# Mutating a minibinder against a biotin-requiring enzyme

The target is a biotin-requiring enzyme from Bacillaceae, or possibly one domain of it.

Target sequence: MSSYRTVQSEYQGKVEKVFVNRGGFVHEWEPLFSIKTAHGSVKKVEISSCGIVEKVNVRTGDIVVADMTLAILKEDQLPSGSD

Starting binder sequence: QRRFARGDRIALIRFDGDGRISVYLAGRDLEELELSDTQQAELRAARDRYMPTDDYAGFMEAADEIFERDQQ

A model of the two together, with the target as the first chain:
């Protein structure tokens, strides 16, 4: 019924904002993090499922590599079909 | 907490509010690296060189070089 999913960044950069906390619920396609990249653009990290945040590995200001696990979610539902 | 070894990969670098820098290694769990005073100073210098232009790749490469040099 439930499973764990890692939330990874595709981008190397600086964590600009952290929108989630351990224990919080995230809706599908809600941004979890934003990463400022070398060209000054801000990229949002989103996932296609919803669940409860099990762990947050990063804080605002951290410099992260691409493919680092930013958070772990415990998924309990399938994506919504209405959106 | 341990010292950098051959084959290790840096996952994230955190700038603490007191001017200290924390470095975490890639792996199953994020593992904090033990830093010498010299490594701290060199990392702060790299921060000052690369952060004003958002050169995160340059900063991470400089950090890698600092630790590779100090494996001996």
């Amino acid at each position: 019924m439930s499973s764990y999913r890692t939330v990874q960044s595709e981008y190397q950069g600086k964590v600009e904002k952290v929108f989630v906390n351990r224990g919080g619920f995230v809706h599908e396609w809600e941004p979890l993090f934003s990463i400022k990249t070398a060209h000054g653009s801000v990229k949002k990290v989103e996932i296609s499922s919803c669940g409860i945040v099990e762990k947050v590995n990063v804080r605002t200001g951290d410099i992260v590599v691409a493919d680092m696990t930013l958070a772990i979610l415990k998924e309990d539902q399938l994506p919504s079909g209405s959106d | 907490q341990r010292r950098f070894a051959r084959g290790d990969r840096i996952a994230l670098i955190r700038f603490d509010g007191d001017g200290r820098i924390s470095v975490y290694l890639a792996g199953r769990d994020l593992e904090e690296l033990e830093l010498s005073d010299t490594q701290q100073a060199e990392l702060r210098a790299a921060r000052d060189r690369y952060m004003p232009t958002d050169d995160y790749a340059g900063f991470m490469e400089a950090a890698d070089e600092i630790f590779e040099r100090d494996q001996q």

Every structure and binding outcome described here is computed, and none rests on an experimental measurement.

## I10F

Relative to the starting design, which is the first incumbent, the I10F mutant is predicted to bind far worse. Binder position 10 lies in a loop, where isoleucine and phenylalanine alike only graze target V65. Elsewhere, binder L12 loses contact with target V64, and binder L30 with target M68. The larger ring appears to unsettle the interface while adding no packing of its own.

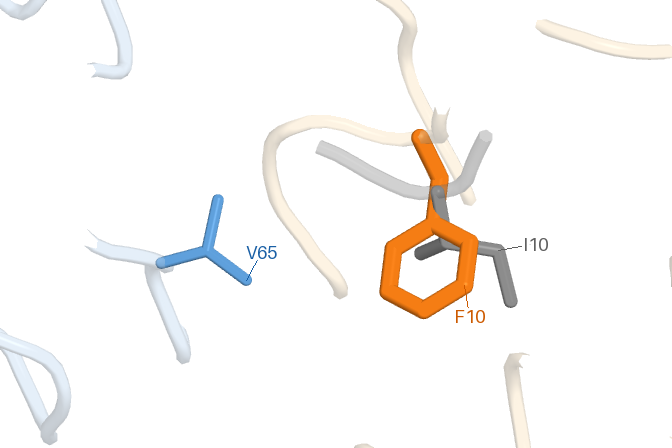
I10F beside target V65, with the old side chain in gray, the new one in orange and the target in blue. Each close-up shows one of several predicted models, with close polar atoms joined by dashes; the text follows the consensus of the predictions, so the two can differ.

## R14D + L30F + D54E + A57D

With R14D + L30F + D54E + A57D, predicted binding suffers greatly. The mutant has no reliable placement on the target, so only the old contacts offer clues. Binder R14, on strand 1, forms a salt bridge with target D62 and a hydrogen bond to the backbone of target N57, despite the nearby positive charge of target R59. In the binder's loops, L30 rests against target N57 and M68, and D54 pairs with target K36. In helix 2, the backbone of binder A57 bonds to target Q12.

An aspartate at position 14 would plausibly repel target D62, but any of the four mutations may contribute.

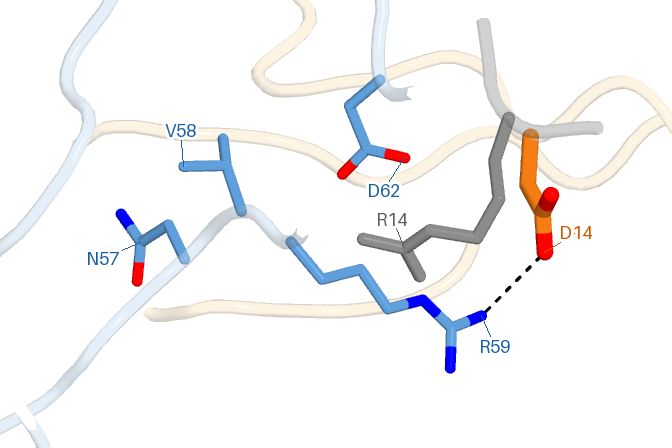
R14D with target N57, V58, R59 and D62.

## A11Y

As for A11Y, the binder ends up with far weaker predicted binding. Binder A11, on strand 1, makes a backbone-to-backbone hydrogen bond with target V65 and sits against target M68. Tyrosine loses that bond and only brushes target I63 and M68.

The surrounding contacts also shift. Binder I10 gains target D67 and M68, binder L12 trades target V64 for V58, and binder L30 leaves target M68. The ring is probably too bulky to let the two backbones pair here.

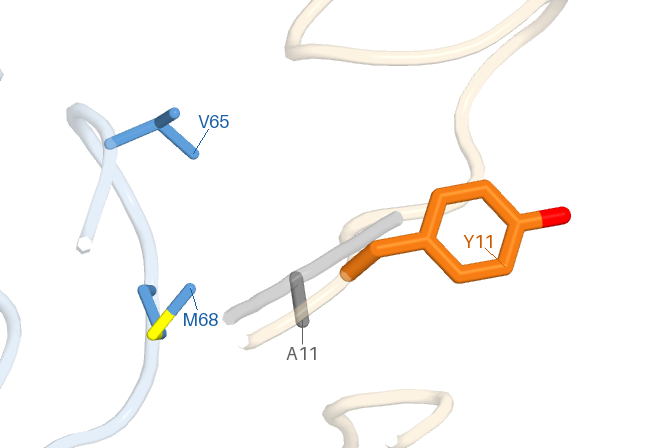
A11Y with target V65 and M68.

## A11N + R14N + F15V + Y56T

If the binder acquires A11N + R14N + F15V + Y56T, the complex is expected to be much less stable. Binder N11 keeps the backbone bond to target V65, and binder V15 still meets target I63. However, binder N14 replaces the arginine's whole network with a hydrogen bond to target D62. On helix 2, binder Y56 spans target G13, K14, K36, T37, A38 and I63, whereas threonine reaches only G13 and I63.

The shorter side chains at 14 and 56 are the likeliest causes. Gains elsewhere, including a salt bridge from binder D54 to target K14, do not compensate.

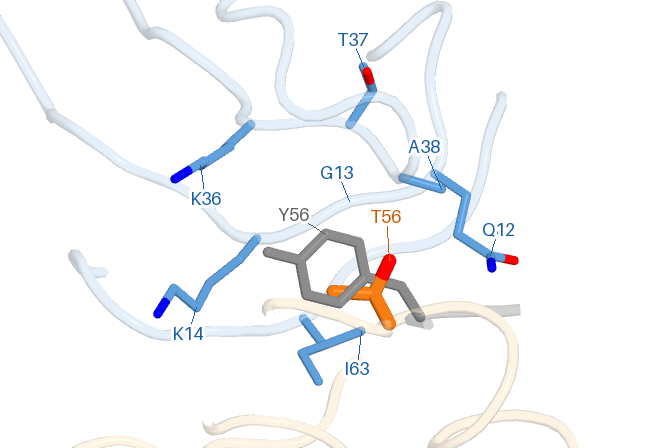
Y56T with target Q12, G13, K14, K36, T37, A38 and I63.

## A57G

Introduced into the binder, A57G leaves predicted affinity about the same, and the incumbent stays. The backbone hydrogen bond from this helix 2 position to target Q12 gives way to a glancing contact. That bond and the alanine methyl group therefore seem to contribute little.

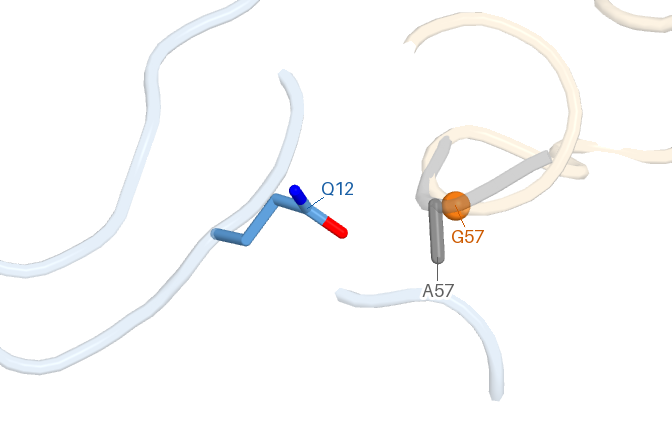
A57G beside target Q12.

## Y56E

The predicted effect of Y56E is that binding gets weaker. Of the broad patch covered by binder Y56, glutamate retains only target K14. An acid might look well suited to a site flanked by target K14 and K36, yet it forms no salt bridge. The patch seems to reward a flat ring that can lie across a glycine and the hydrocarbon stems of lysines.

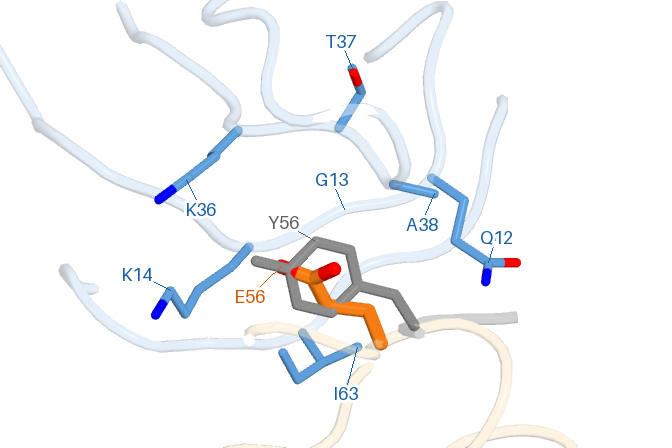
Y56E with target Q12, G13, K14, K36, T37, A38 and I63.

## A11E + F15N + D54E + Y56N

Compared with the incumbent, A11E + F15N + D54E + Y56N is predicted to bind worse. Binder E11 preserves the backbone bond to target V65, binder E54 preserves the salt bridge to target K36, and binder M60 gains contact with target V65.

The losses fall where rings are removed. Binder N15, on strand 1, gives up target I63 and merely skims G61, while binder N56 covers only target G13 and I63. Reduced aromatic packing is a reasonable explanation, consistent with Y56E.

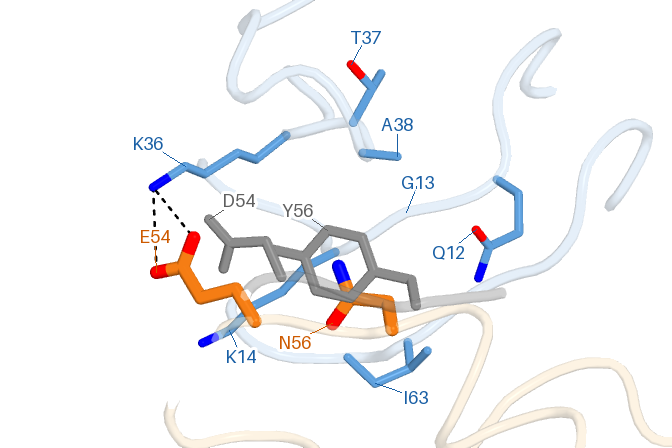
Y56N + D54E with target Q12, G13, K14, K36, T37, A38 and I63.

## I13D

With I13D, modelled binding suffers severely, and no dependable bound arrangement emerges. Binder I13, on strand 1, pairs its backbone with that of target I63. Aspartate has the same backbone groups, but it favors strands much less and is costly to bury. The side chain may therefore matter because it holds the strand in shape for pairing.

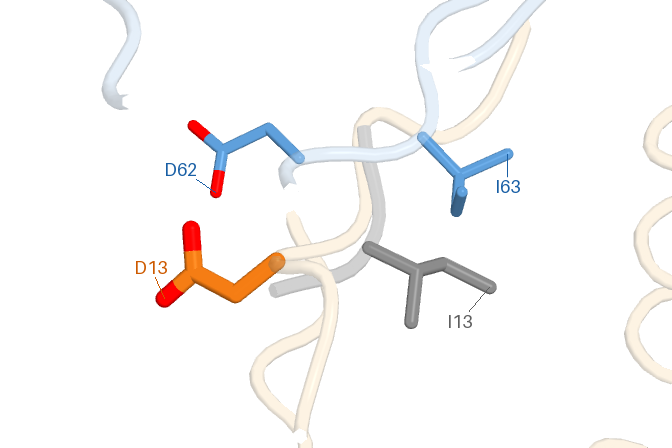
I13D laid onto the incumbent's pose, with target D62 and I63.

## M60F

As for M60F, the binder ends up with better predicted binding, and this mutant becomes the incumbent. On helix 2, binder M60 touches only target I63, while phenylalanine reaches target Q12, I63, V64 and V65. Binder M51 also gains contact with target I63, and binder Y56 with target Q12. A broad, rigid ring probably covers this largely hydrophobic surface more fully than a flexible methionine can.

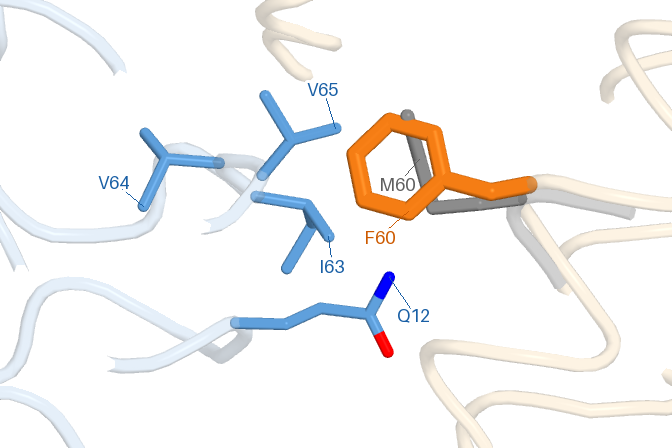
M60F with target Q12, I63, V64 and V65.

## I10V + A11W + M51Y + Y56W

If the binder takes on I10V + A11W + M51Y + Y56W, the complex is expected to be far less stable. Its geometry is too uncertain to assign new contacts. Binder I10 has little contact to lose, but the other mutations enlarge residues already against the target: A11 at target M68, M51 on helix 1 at target I63, and Y56 across its patch. Crowding is plausible, especially at position 11 given A11Y, although no single cause is isolated.

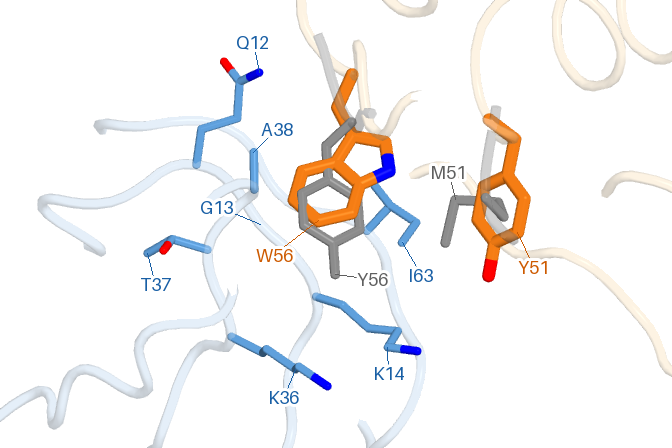
Y56W + M51Y with target Q12, G13, K14, K36, T37, A38 and I63.

## A26K

Placed in the binder, A26K gives a computed affinity that is roughly conserved, and it is not carried forward. Binder A26 lies in a loop without lasting target contact. Lysine reaches target D67 but forms no salt bridge, and the bond from binder A57 to target Q12 disappears. Bringing opposite charges together on a loop may gain little when water competes for both.

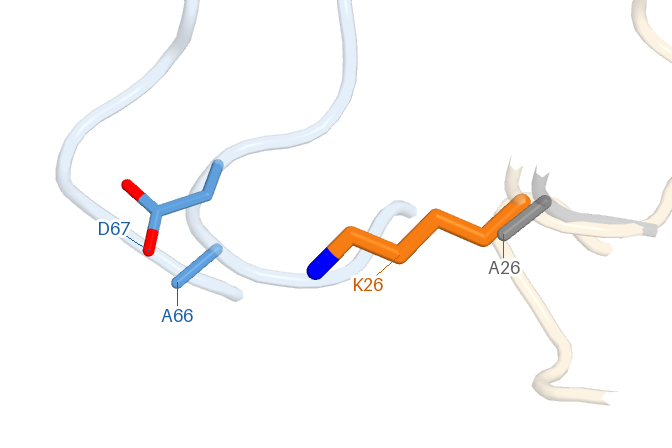
A26K with target A66 and D67.

## F4L

The expected effect of F4L is weaker binding. Neither residue at this binder loop position makes a persistent contact with the target, so the contacts do not explain the result. The phenylalanine might support the binder's own fold.

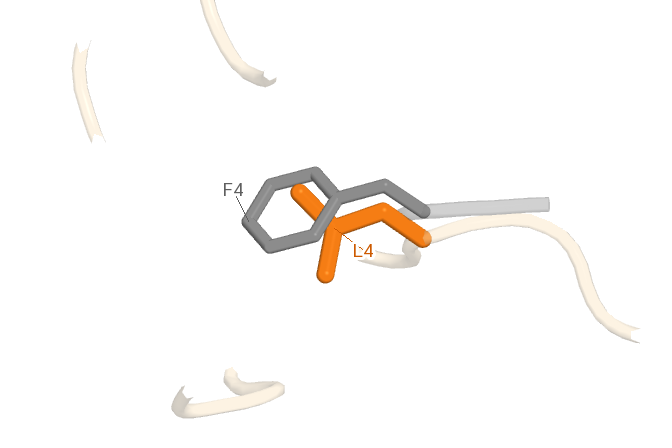
F4L, with no target residue near enough to be drawn.

## A5R + A11G + Q39A + F59M

Relative to the incumbent, A5R + A11G + Q39A + F59M is predicted to bind better, and all four mutations join M60F in the new incumbent. Binder F59, on helix 2, touches target I63 in the starting design but no longer does so steadily after M60F, and methionine restores that contact. Binder G11 keeps the backbone bond to target V65 while giving up target M68. Binder positions 5, in a loop, and 39, on helix 1, have no sustained target contact before or after.

Elsewhere, binder I13 now nestles against target I63, binder R28 reaches target T6, and binder L30 leaves target M68. The mutations at 11 and 59 may let the binder settle into a better fit, but the gain can be credited only to the set.

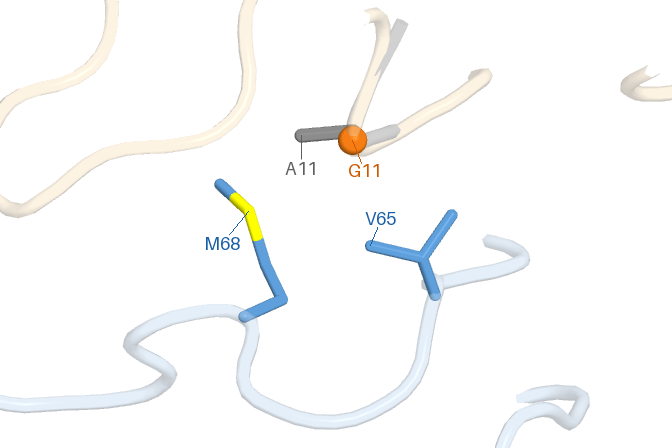
A11G with target V65 and M68.

## R9Y + G11A + S36T + A57E

With R9Y + G11A + S36T + A57E, predicted binding suffers. Binder A11 and L30 regain target M68, while binder R28 loses both its contact with target T6 and its backbone bond to target N57. This partly reverses the previous shift, suggesting that more contact with target M68 is not necessarily useful.

Binder E57 also loses the bond to target Q12, although A57G suggests that this alone costs little. In the binder's loops, position 9 stays at the fringe of the interface and position 36 stays out of it. G11A is a suspect, but it is not tested alone.

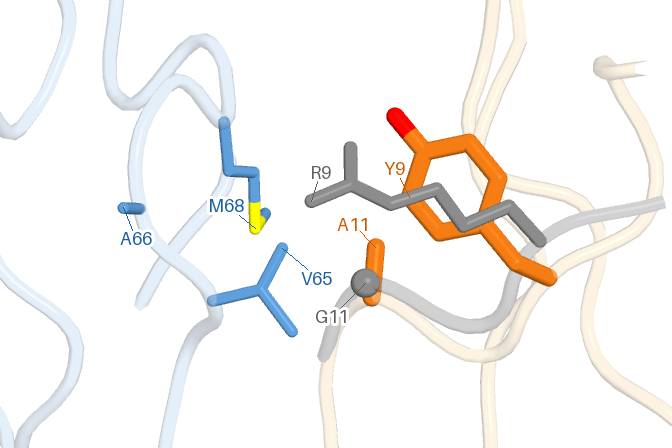
G11A + R9Y with target V65, A66 and M68.

## I10V + L12P + R14E + Y56H

As for I10V + L12P + R14E + Y56H, the binder ends up with far worse predicted binding and cannot be placed on the target with any certainty. Binder L12, on strand 1, normally lies against target V58, D62, V64 and M68, and proline would probably distort that strand. Binder E14 would put an acid opposite target D62, and binder H56 offers a smaller, more polar ring. Any of these could matter, while I10V trims a side chain that scarcely reaches the target.

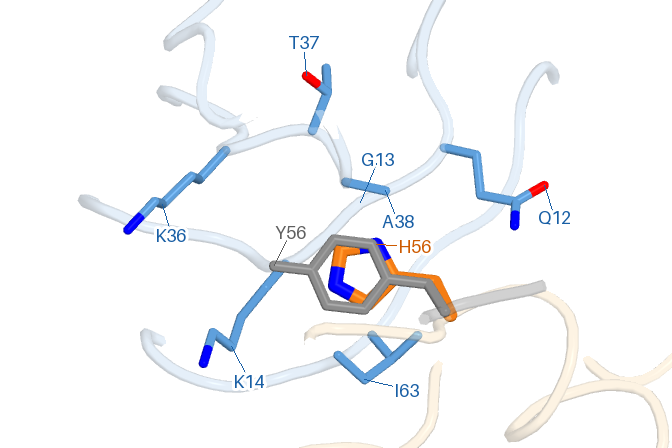
Y56H with target Q12, G13, K14, K36, T37, A38 and I63.

## L12I + A26D + D29N + F60M

If the binder acquires L12I + A26D + D29N + F60M, the modelled complex is much less stable, and the incumbent stays. Binder I12 loses target V64, and binder M60 loses target Q12. In the loops, binder D26 leans on target M68, while D29N reduces a salt bridge with target K55 to a hydrogen bond.

Binder R9 gains target V65, but binder I13 and M59 lose their packing against target I63, and binder R28 leaves target T6. Undoing M60F probably accounts for part of the decline, with the other losses adding to it.

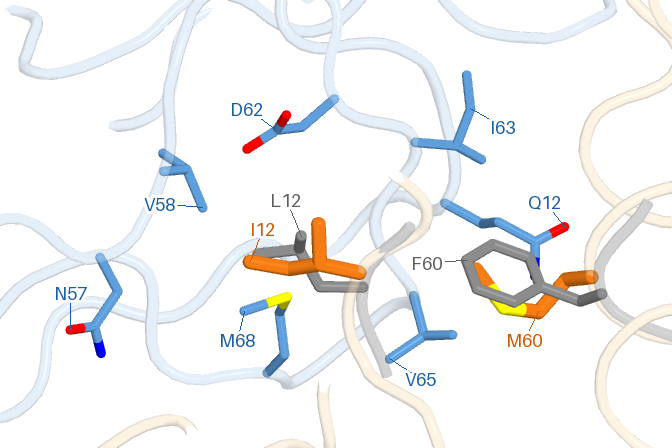
L12I + F60M with target Q12, N57, V58, D62, I63, V65 and M68.

## The resulting design

The best design carries A5R + A11G + Q39A + F59M + M60F and is predicted to bind far better than the starting design, with a confidently modelled interface.

Final binder sequence: QRRFRRGDRIGLIRFDGDGRISVYLAGRDLEELELSDTAQAELRAARDRYMPTDDYAGMFEAADEIFERDQQ

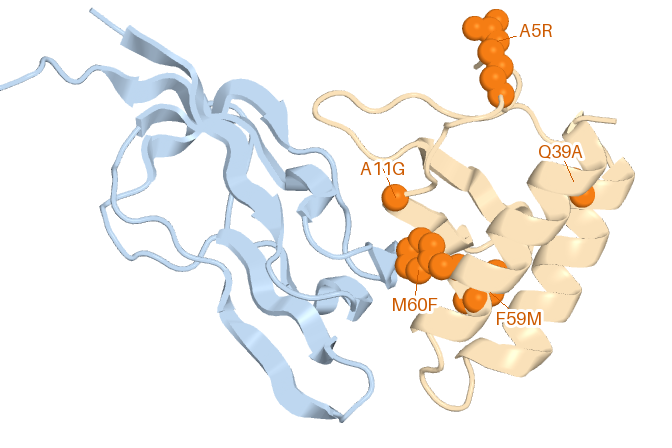
The whole final complex, with the target in pale blue, the binder in pale orange and the side chains that differ from the start as orange spheres.

## What this target wants from a binder

The predictions favor a binder strand whose backbone pairs with target V65 and I63 through positions 11 and 13. Along it they favor a small residue at 11, leucine at 12, isoleucine at 13, and arginine at 14 to reach target D62 and N57.

They also favor a hydrophobic cluster around target I63, supplied by binder I13, F15, M51, Y56, M59 and F60. Single mutants support two rings in particular: tyrosine at 56, across target G13, K14, T37 and A38, and phenylalanine at 60, across target Q12 and I63 to V65. Salt bridges from binder D29 to target K55 and from binder D54 to target K36 accompany this core, although neither is tested alone.

The predictions disfavor bulky aromatics at binder positions 10 and 11, aspartate at 13, smaller polar residues at 56, and leucine in place of F4, even though F4 lies outside the interface. On the less direct evidence of combined mutations, they also argue against proline at 12 and an acid at 14.